Biochemist: What surface is the binder modelled to cover on our target, a hemoglobin from diatoms (Bacillariophyta)?

Structural biologist: A stretch of helices and neighbouring loops, with a mix of charged, polar and hydrophobic side chains.

Biochemist: The target sequence is: MSKQELQHRAYKASGVSYEESLRVTQLVPCLYKRLGYELGCEKLSQLFYDAVFEDTENVWFLNIFVSSTKREAVENQYRFFVQIFGGPDLYKQKKGKYTRLVGRHAAYPIGHTAADHWVKHMEDAMNEHPNLNKLHKSNNDDNDNNNKNDNNNRMNENNIIETKEAMRLYFRYTAHYIVVAKEYMRDDQLSGGTGVDEGRVW

The starting binder, a 117-residue nanobody, is: QVQLQESGGGLVQAGGSLRLSCKASGIPVSLLRMTWYRQAPGKERELVALIKPSGKSGTVDSVKGRFTISRDNVQNTVYLEMNNLKPEDTAVYYCNAQVRRLNDEYWGQGTQVTVSS

This is the structural model for those sequences.
Amino acid sequence: MSKQELQHRAYKASGVSYEESLRVTQLVPCLYKRLGYELGCEKLSQLFYDAVFEDTENVWFLNIFVSSTKREAVENQYRFFVQIFGGPDLYKQKKGKYTRLVGRHAAYPIGHTAADHWVKHMEDAMNEHPNLNKLHKSNNDDNDNNNKNDNNNRMNENNIIETKEAMRLYFRYTAHYIVVAKEYMRDDQLSGGTGVDEGRVW
Amino acid sequence: QVQLQESGGGLVQAGGSLRLSCKASGIPVSLLRMTWYRQAPGKERELVALIKPSGKSGTVDSVKGRFTISRDNVQNTVYLEMNNLKPEDTAVYYCNAQVRRLNDEYWGQGTQVTVSS
Repeated sequence: MSKQELQHRAYKASGVSYEESLRVTQLVPCLYKRLGYELGCEKLSQLFYDAVFEDTENVWFLNIFVSSTKREAVENQYRFFVQIFGGPDLYKQKKGKYTRLVGRHAAYPIGHTAADHWVKHMEDAMNEHPNLNKLHKSNNDDNDNNNKNDNNNRMNENNIIETKEAMRLYFRYTAHYIVVAKEYMRDDQLSGGTGVDEGRVW
Repeated sequence: QVQLQESGGGLVQAGGSLRLSCKASGIPVSLLRMTWYRQAPGKERELVALIKPSGKSGTVDSVKGRFTISRDNVQNTVYLEMNNLKPEDTAVYYCNAQVRRLNDEYWGQGTQVTVSS
């Protein structure tokens, strides 16, 4: 299956085109700074996994992550965020480990419903993230008497909207692309092939 | 600091019931996210049920209506009540505790549940 076909199936499943998913790259490297560097990326991942581990209505979703501890999941995910959003390449140094690898050995199959649920938790985490929270004032508290790095981490409301939309498009597309790529890998392995390396978007 | 001890496993015929207990020490269970996992021979460990500090709880679909997780704050114990047991419920059952918003978790030693047909 060609890369274009995988991208098309991801578009059909997510409602987000490959081109739309690339909007985050137009904000790189500013996006890394906007989120608050490594600590901001870690905060996003922490918020996401706190919500996942506290979800009593969709307990099945936790079984997607049973191959790693919560600590390992948070660390792998935020290093990936650092890389994707324009920070240093911490993720490649961990030999390509990514939360999507959960599906290799998960007892629960990963499908488009799981991707939707993943996106919901990530969007909730984005809404709670201190640098993406619209409750940050617009009163021009711009004086440099704020805490260290406050001006480096703050965004006006338009930048928050822009950043969240770019991230939403990226995450929605990518979560569904992972499902499509994984389905192709299973079919290819049944036929004896191993042509899933193009899916290393993981 | 936090220690967990499971009990209540055993051999039961299909259709029967068991109640597993997980007694915690070192911290009140009302502050813990408590989870039951199970692992059958040759299979990956799977989450079965959880209860949050607030008292809200949930189960996976395969045991919904048959398994209930509950908590006794006085005895500092979490329970898994298992009804209408099936051979596929045969596994070692583990309790797990996590203090809210921390990433560290604590595990019990496990208790065997065997359901004969």

Structural biologist: Every structure and outcome here is computed from modelled interfaces rather than measured. Numbering runs sequentially along each chain, not by an antibody scheme. Each design is built from, and compared with, the best so far, which we call the reference.

Biochemist: Would K52R+S57T+R100A make the nanobody a stronger or a weaker candidate?

Structural biologist: Weaker, by prediction. In CDR2 it keeps a positive charge and adds a methyl group, while in CDR3 it removes a charge. Neither this design nor the starting one can be placed reliably on the target, so contacts offer no explanation.

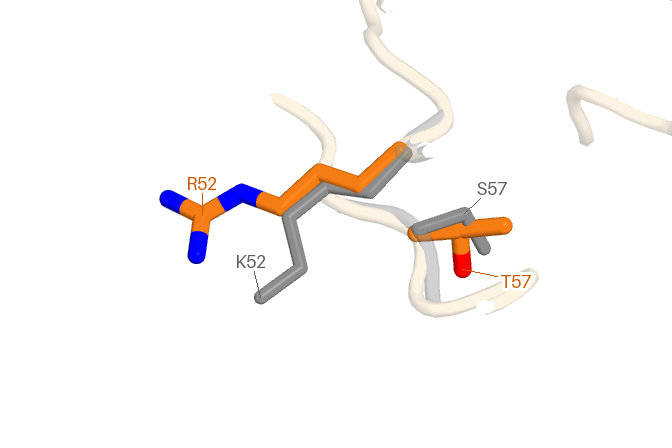
Binder changes K52R+S57T, with the old binder overlaid on the new pose, old side chains gray and new ones orange; target residues, blue in close-ups, are too distant to appear. Dashes in these pictures mark polar contacts in a single prediction; the description keeps to bonds found in a majority of the models.

Biochemist: Is R101T affinity-enhancing, affinity-reducing or neutral?

Structural biologist: Affinity-reducing, in the model. A long, positive CDR3 side chain becomes short, neutral and branched, but without a dependable pose I cannot say what either one touches.

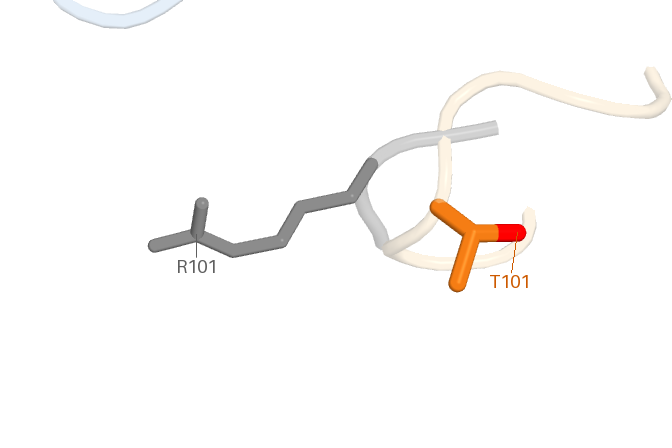
Binder change R101T, with the old binder overlaid on the new pose and no target residue near enough to draw.

Biochemist: Does R101Y+L102F tend to improve or spoil binding?

Structural biologist: It is predicted to spoil it. Adjacent aromatic rings give CDR3 broad surfaces that could be buried, yet the binder's placement stays uncertain.

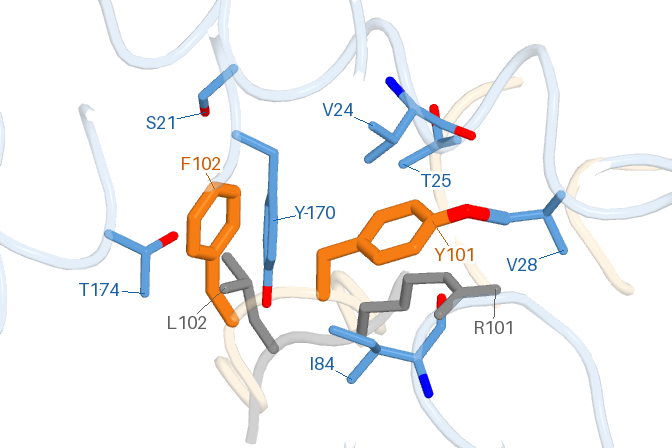
Binder changes R101Y+L102F, with the old binder overlaid on the new pose, near target residues including V24, V28, I84 and Y170.

Biochemist: Would ordering S57Q give me a better binder?

Structural biologist: No, a worse one is expected. Glutamine can reach farther from CDR2 for a hydrogen bond than serine can, but no partner can be assigned with confidence.

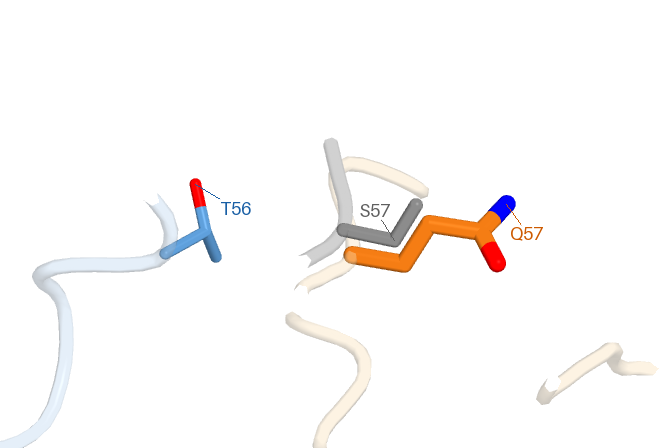
Binder change S57Q beside target T56.

Biochemist: What happens to predicted affinity with L50I+R101Y?

Structural biologist: It falls. Isoleucine moves a hydrophobic branch closer to the CDR2 backbone, and tyrosine again replaces the CDR3 arginine. The pose is unresolved, and I cannot separate their effects.

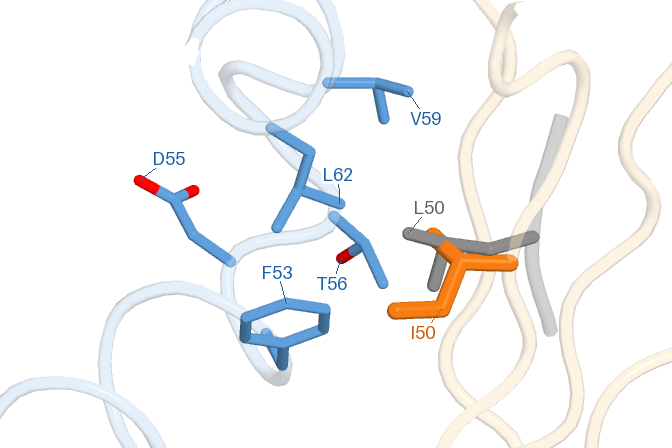
Binder change L50I with target F53, D55, T56, V59 and L62.

Biochemist: Would swapping the reference for R33H+N103D+D104E improve our hit?

Structural biologist: No, it is a predicted setback. CDR1 loses an arginine, while CDR3 gains one acidic side chain and lengthens another. The binder becomes more negative, but no trustworthy interface links that to the result.

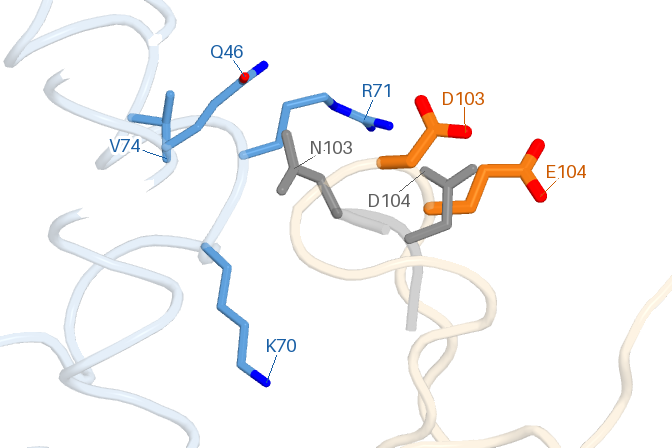
Binder changes N103D+D104E with target Q46, K70, R71 and V74.

Biochemist: Is L50Y a stronger or a weaker candidate?

Structural biologist: Weaker, the prediction suggests. This CDR2 leucine becomes a larger ring bearing a hydroxyl. The complex is too uncertain to tell whether size or polarity matters.

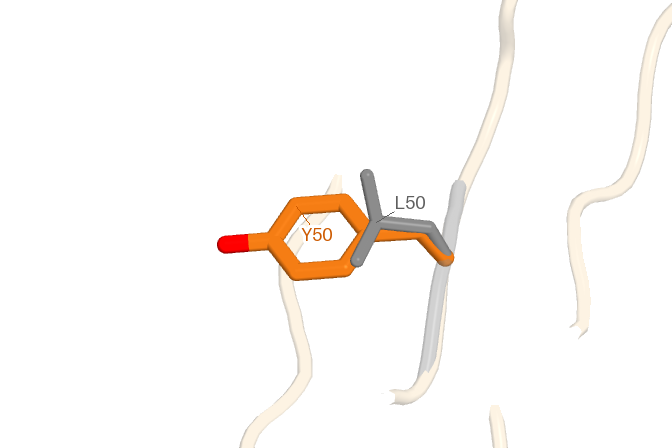
Binder change L50Y, with the old binder overlaid on the new pose and no target residue within drawing range.

Biochemist: How would you classify the effect of K56T+S57R+T59P on affinity?

Structural biologist: As affinity-reducing, by computation. A positive charge shifts along CDR2, and proline restricts the backbone. There is still no settled pose from which to read a cause.

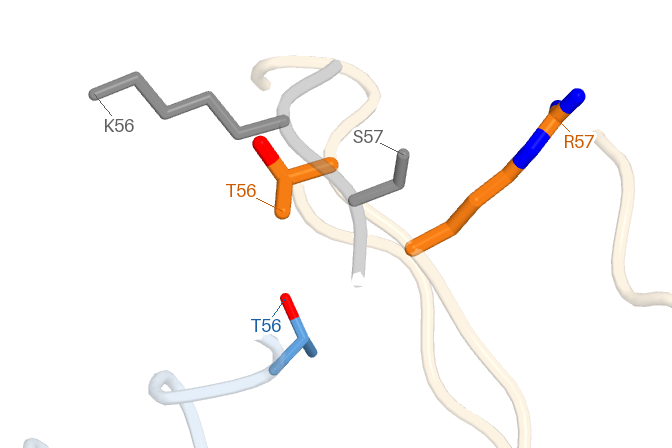
Binder changes K56T+S57R beside target T56.

Biochemist: Does R100K improve binding or spoil it?

Structural biologist: It tends to spoil it in the model. Lysine preserves the CDR3 charge but lacks arginine's flat, hydrogen-bonding guanidinium group. No reliable contacts show whether that is the reason.

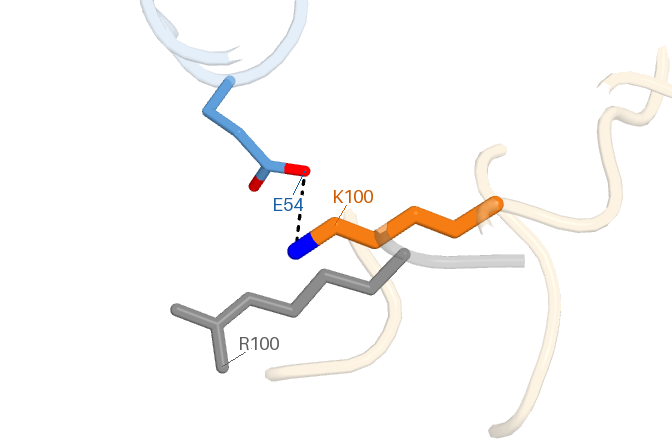
Binder change R100K beside target E54.

Biochemist: If I order N103L, do I get a better binder?

Structural biologist: No, the prediction is a worse one. A polar amide in CDR3 becomes a hydrophobic group of similar size, and the binding geometry remains undetermined. The starting nanobody is still the reference.

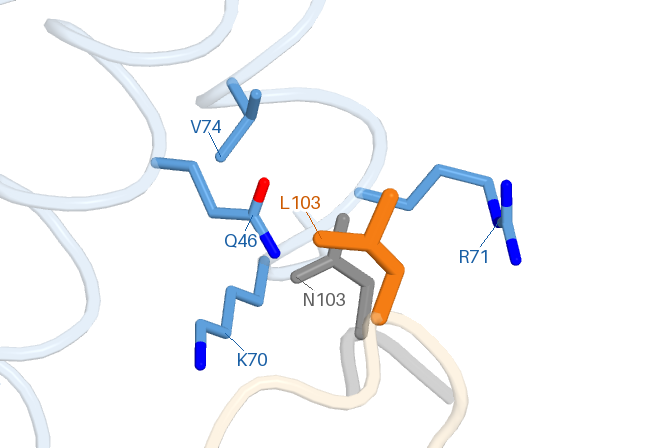
Binder change N103L with target Q46, K70, R71 and V74.

Biochemist: Describe the change in predicted affinity from P53A.

Structural biologist: Predicted affinity rises, and this design becomes the reference. The binder can now be placed on the target, although its A53, in CDR2, makes no consistent contact there. The benefit may be indirect: removing proline's ring could let the loop position its other residues better.

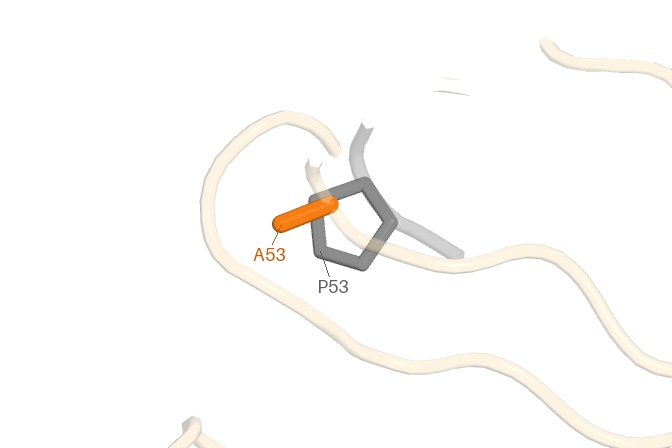
Binder change P53A, with no target residue close enough to show.

Biochemist: Would replacing this reference with its D104V variant improve our hit?

Structural biologist: No, it is a large predicted setback. In the reference, D104 in the binder's CDR3 forms a salt bridge with R71 on a target helix. Valine cannot pair with that charge, and the variant has no reliable pose, which suggests that the bridge helps anchor the binder. We keep D104.

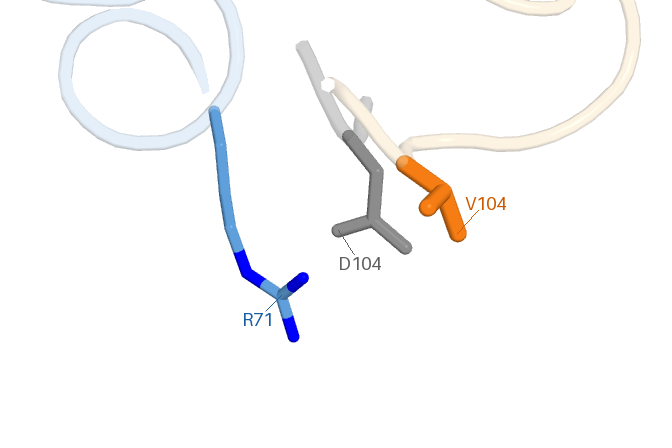
Binder change D104V beside target R71.

Biochemist: Would K52R alone be a stronger or a weaker candidate?

Structural biologist: Neither; it is predicted to be about equivalent. Binder K52, in CDR2, rests against target E54 and T56. Arginine keeps that packing and adds a hydrogen bond to the backbone of E54, with no clear benefit. Either long, positive side chain seems to suit this acidic spot, and the reference retains lysine.

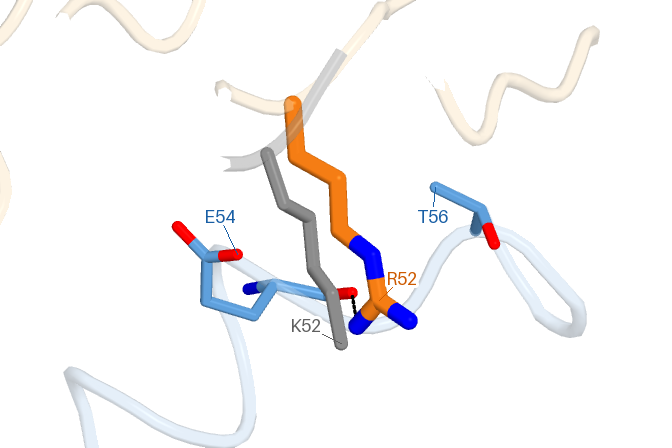
Binder change K52R with target E54 and T56.

Biochemist: Is S57T+R101G affinity-enhancing, affinity-reducing or neutral?

Structural biologist: Strongly affinity-enhancing in the prediction, so both changes join P53A in the reference. Binder position 57 only grazes target T56, as serine or threonine. Binder R101 just brushes target Q46, L47 and D50, whereas G101 hydrogen-bonds through its backbone to Q46 and D50. Elsewhere, binder R33 gains packing against target E54, and binder R45 and K52 gain hydrogen bonds to the backbones of target V66 and E54, respectively.

Glycine's small size and flexibility may let CDR3 settle against the helix, which threonine and tyrosine at that position might not allow. Those earlier designs lack P53A, however, and neither of the present changes appears alone, so the credit belongs to the pair.

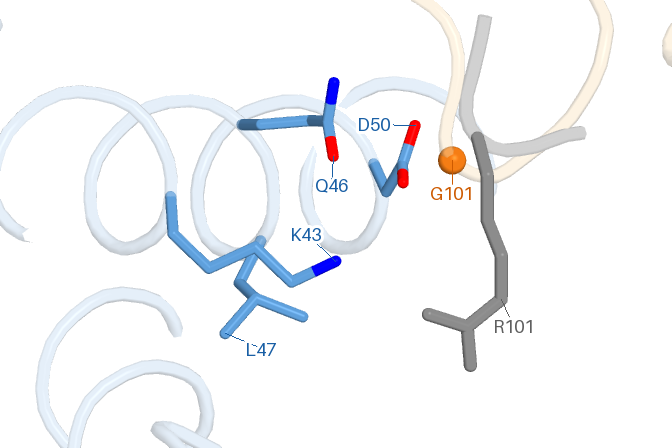
Binder change R101G with target K43, Q46, L47 and D50.

Biochemist: Does Q98L+R100P+L102S tend to improve or spoil binding?

Structural biologist: It improves predicted binding, and all three CDR3 changes enter the reference. Binder L98 lies against target F53 and K70, as the glutamine does, and leucine may better suit an aromatic ring and a lysine's hydrocarbon stem. Binder R100 packs against target D50 and E54 and forms salt bridges with E54 and E128, while P100 merely skims E54. Binder S102 keeps the leucine's backbone hydrogen bond to target K70.

Binder N103 also gains a backbone hydrogen bond to target R71 and loses a hydrogen bond to target E42. Binder G101 loses its bond to target D50, and binder R33 its packing against target E54. With those losses, contacts alone do not explain the gain. Proline might stiffen a useful loop shape, but no change is isolated.

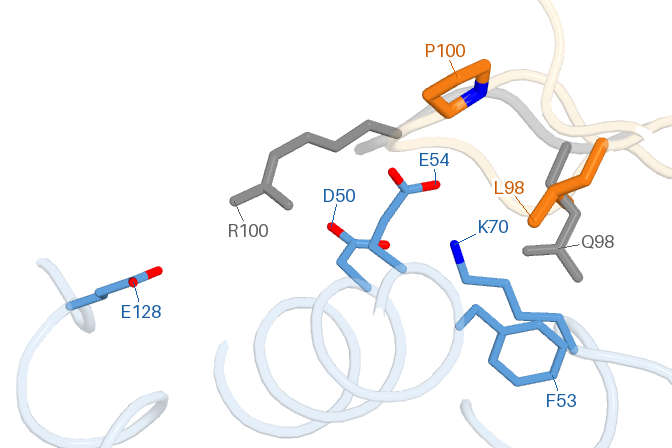
Binder changes Q98L+R100P with target D50, F53, E54, K70 and E128.

Biochemist: Would ordering K52T+P100K+E105D give me a better binder than I have now?

Structural biologist: No, a worse one is predicted, so the reference stands. Binder T52 still touches target E54, but lacks the lysine's salt bridge and hydrogen bond there, and its packing against target T56. Binder K100 finds no steady partner, where proline lightly touches E54. In CDR3, binder E105 lies against target T69 and hydrogen-bonds to the backbone of target K70, while D105 scarcely reaches T69.

The salt bridge from binder K56 to target E57 also goes, and the bond from binder N103 to target R71 becomes backbone-to-backbone. Shorter reach at binder positions 52 and 105 is a plausible cause, though the changes come together.

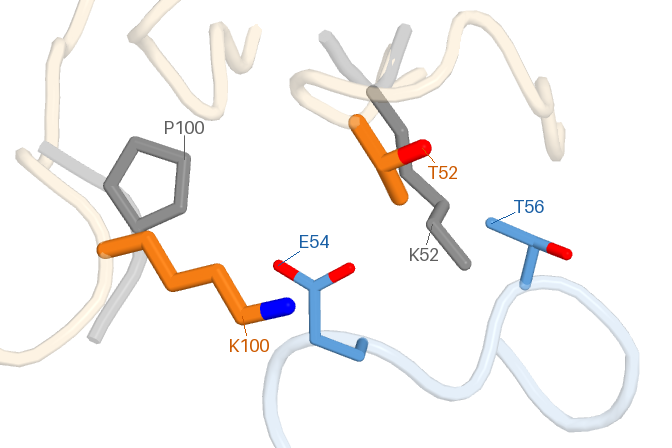
Binder changes K52T+P100K with target E54 and T56.

Biochemist: How does predicted affinity respond to R33N+G58V?

Structural biologist: It falls sharply, and neither change is kept. In the reference, binder R33 in CDR1 lies against target F53 and hydrogen-bonds to its backbone, while binder G58 in CDR2 grazes target T56 and V59. The variant has no dependable pose. Asparagine may be too short, or valine may crowd a place suited to glycine; either or both could be responsible.

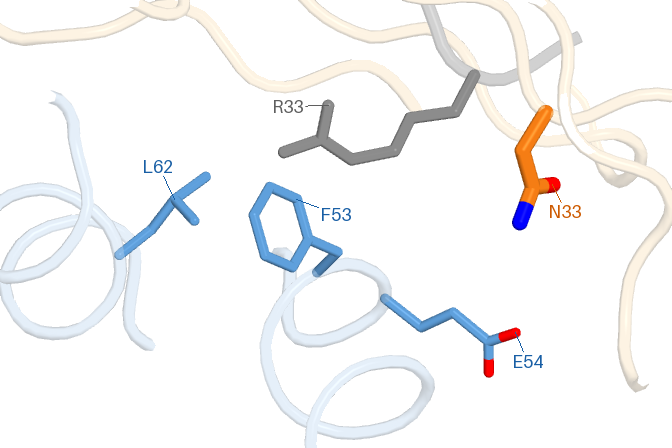
Binder change R33N with target F53, E54 and L62.

Biochemist: Which design is best overall?

Structural biologist: The one carrying P53A+S57T+Q98L+R100P+R101G+L102S. It is predicted to bind far better than the start, with a confidently modelled interface.

Its sequence is: QVQLQESGGGLVQAGGSLRLSCKASGIPVSLLRMTWYRQAPGKERELVALIKASGKTGTVDSVKGRFTISRDNVQNTVYLEMNNLKPEDTAVYYCNALVPGSNDEYWGQGTQVTVSS

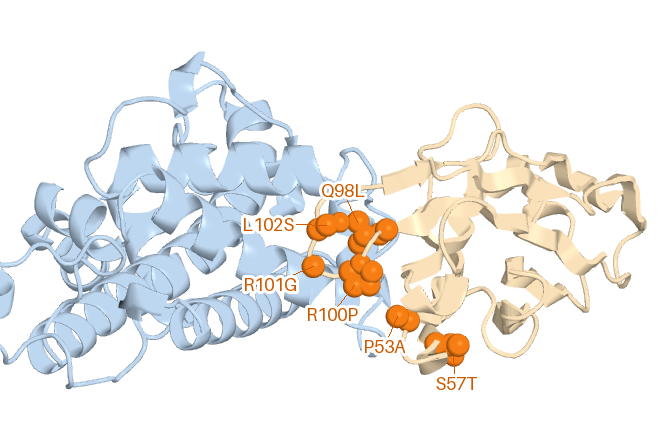
The whole final complex, with the target pale blue, the binder pale orange and side chains that differ from the start as orange spheres.

Biochemist: What does this target want from a binder?

Structural biologist: The predictions favor charges matched to each patch. Long, positive side chains at binder positions 52 and 56 pair with target E54 and E57, and lysine or arginine serves at 52. Acidic binder residues D104 and framework E44 pair with target R71 and R104.

They also favor packing around target F53, supplied by binder R33 and L98. Binder L50 meets target T56, and the binder's framework residues Y37 and L47 cover target V66 and L62, although no design varies the framework. Along CDR3, the favored combination is proline, glycine and serine at 100 to 102, with backbone hydrogen bonds from binder S102 and N103 to target K70 and R71. Polar N103 also bonds to target Q46, and binder E105 reaches target T69 and K70.

The predictions argue against proline at binder position 53 and against replacing D104 with a hydrophobic residue such as valine. Less certainly, because those changes come in groups, they disfavor shortening binder R33, K52 or E105, or adding bulk at G58.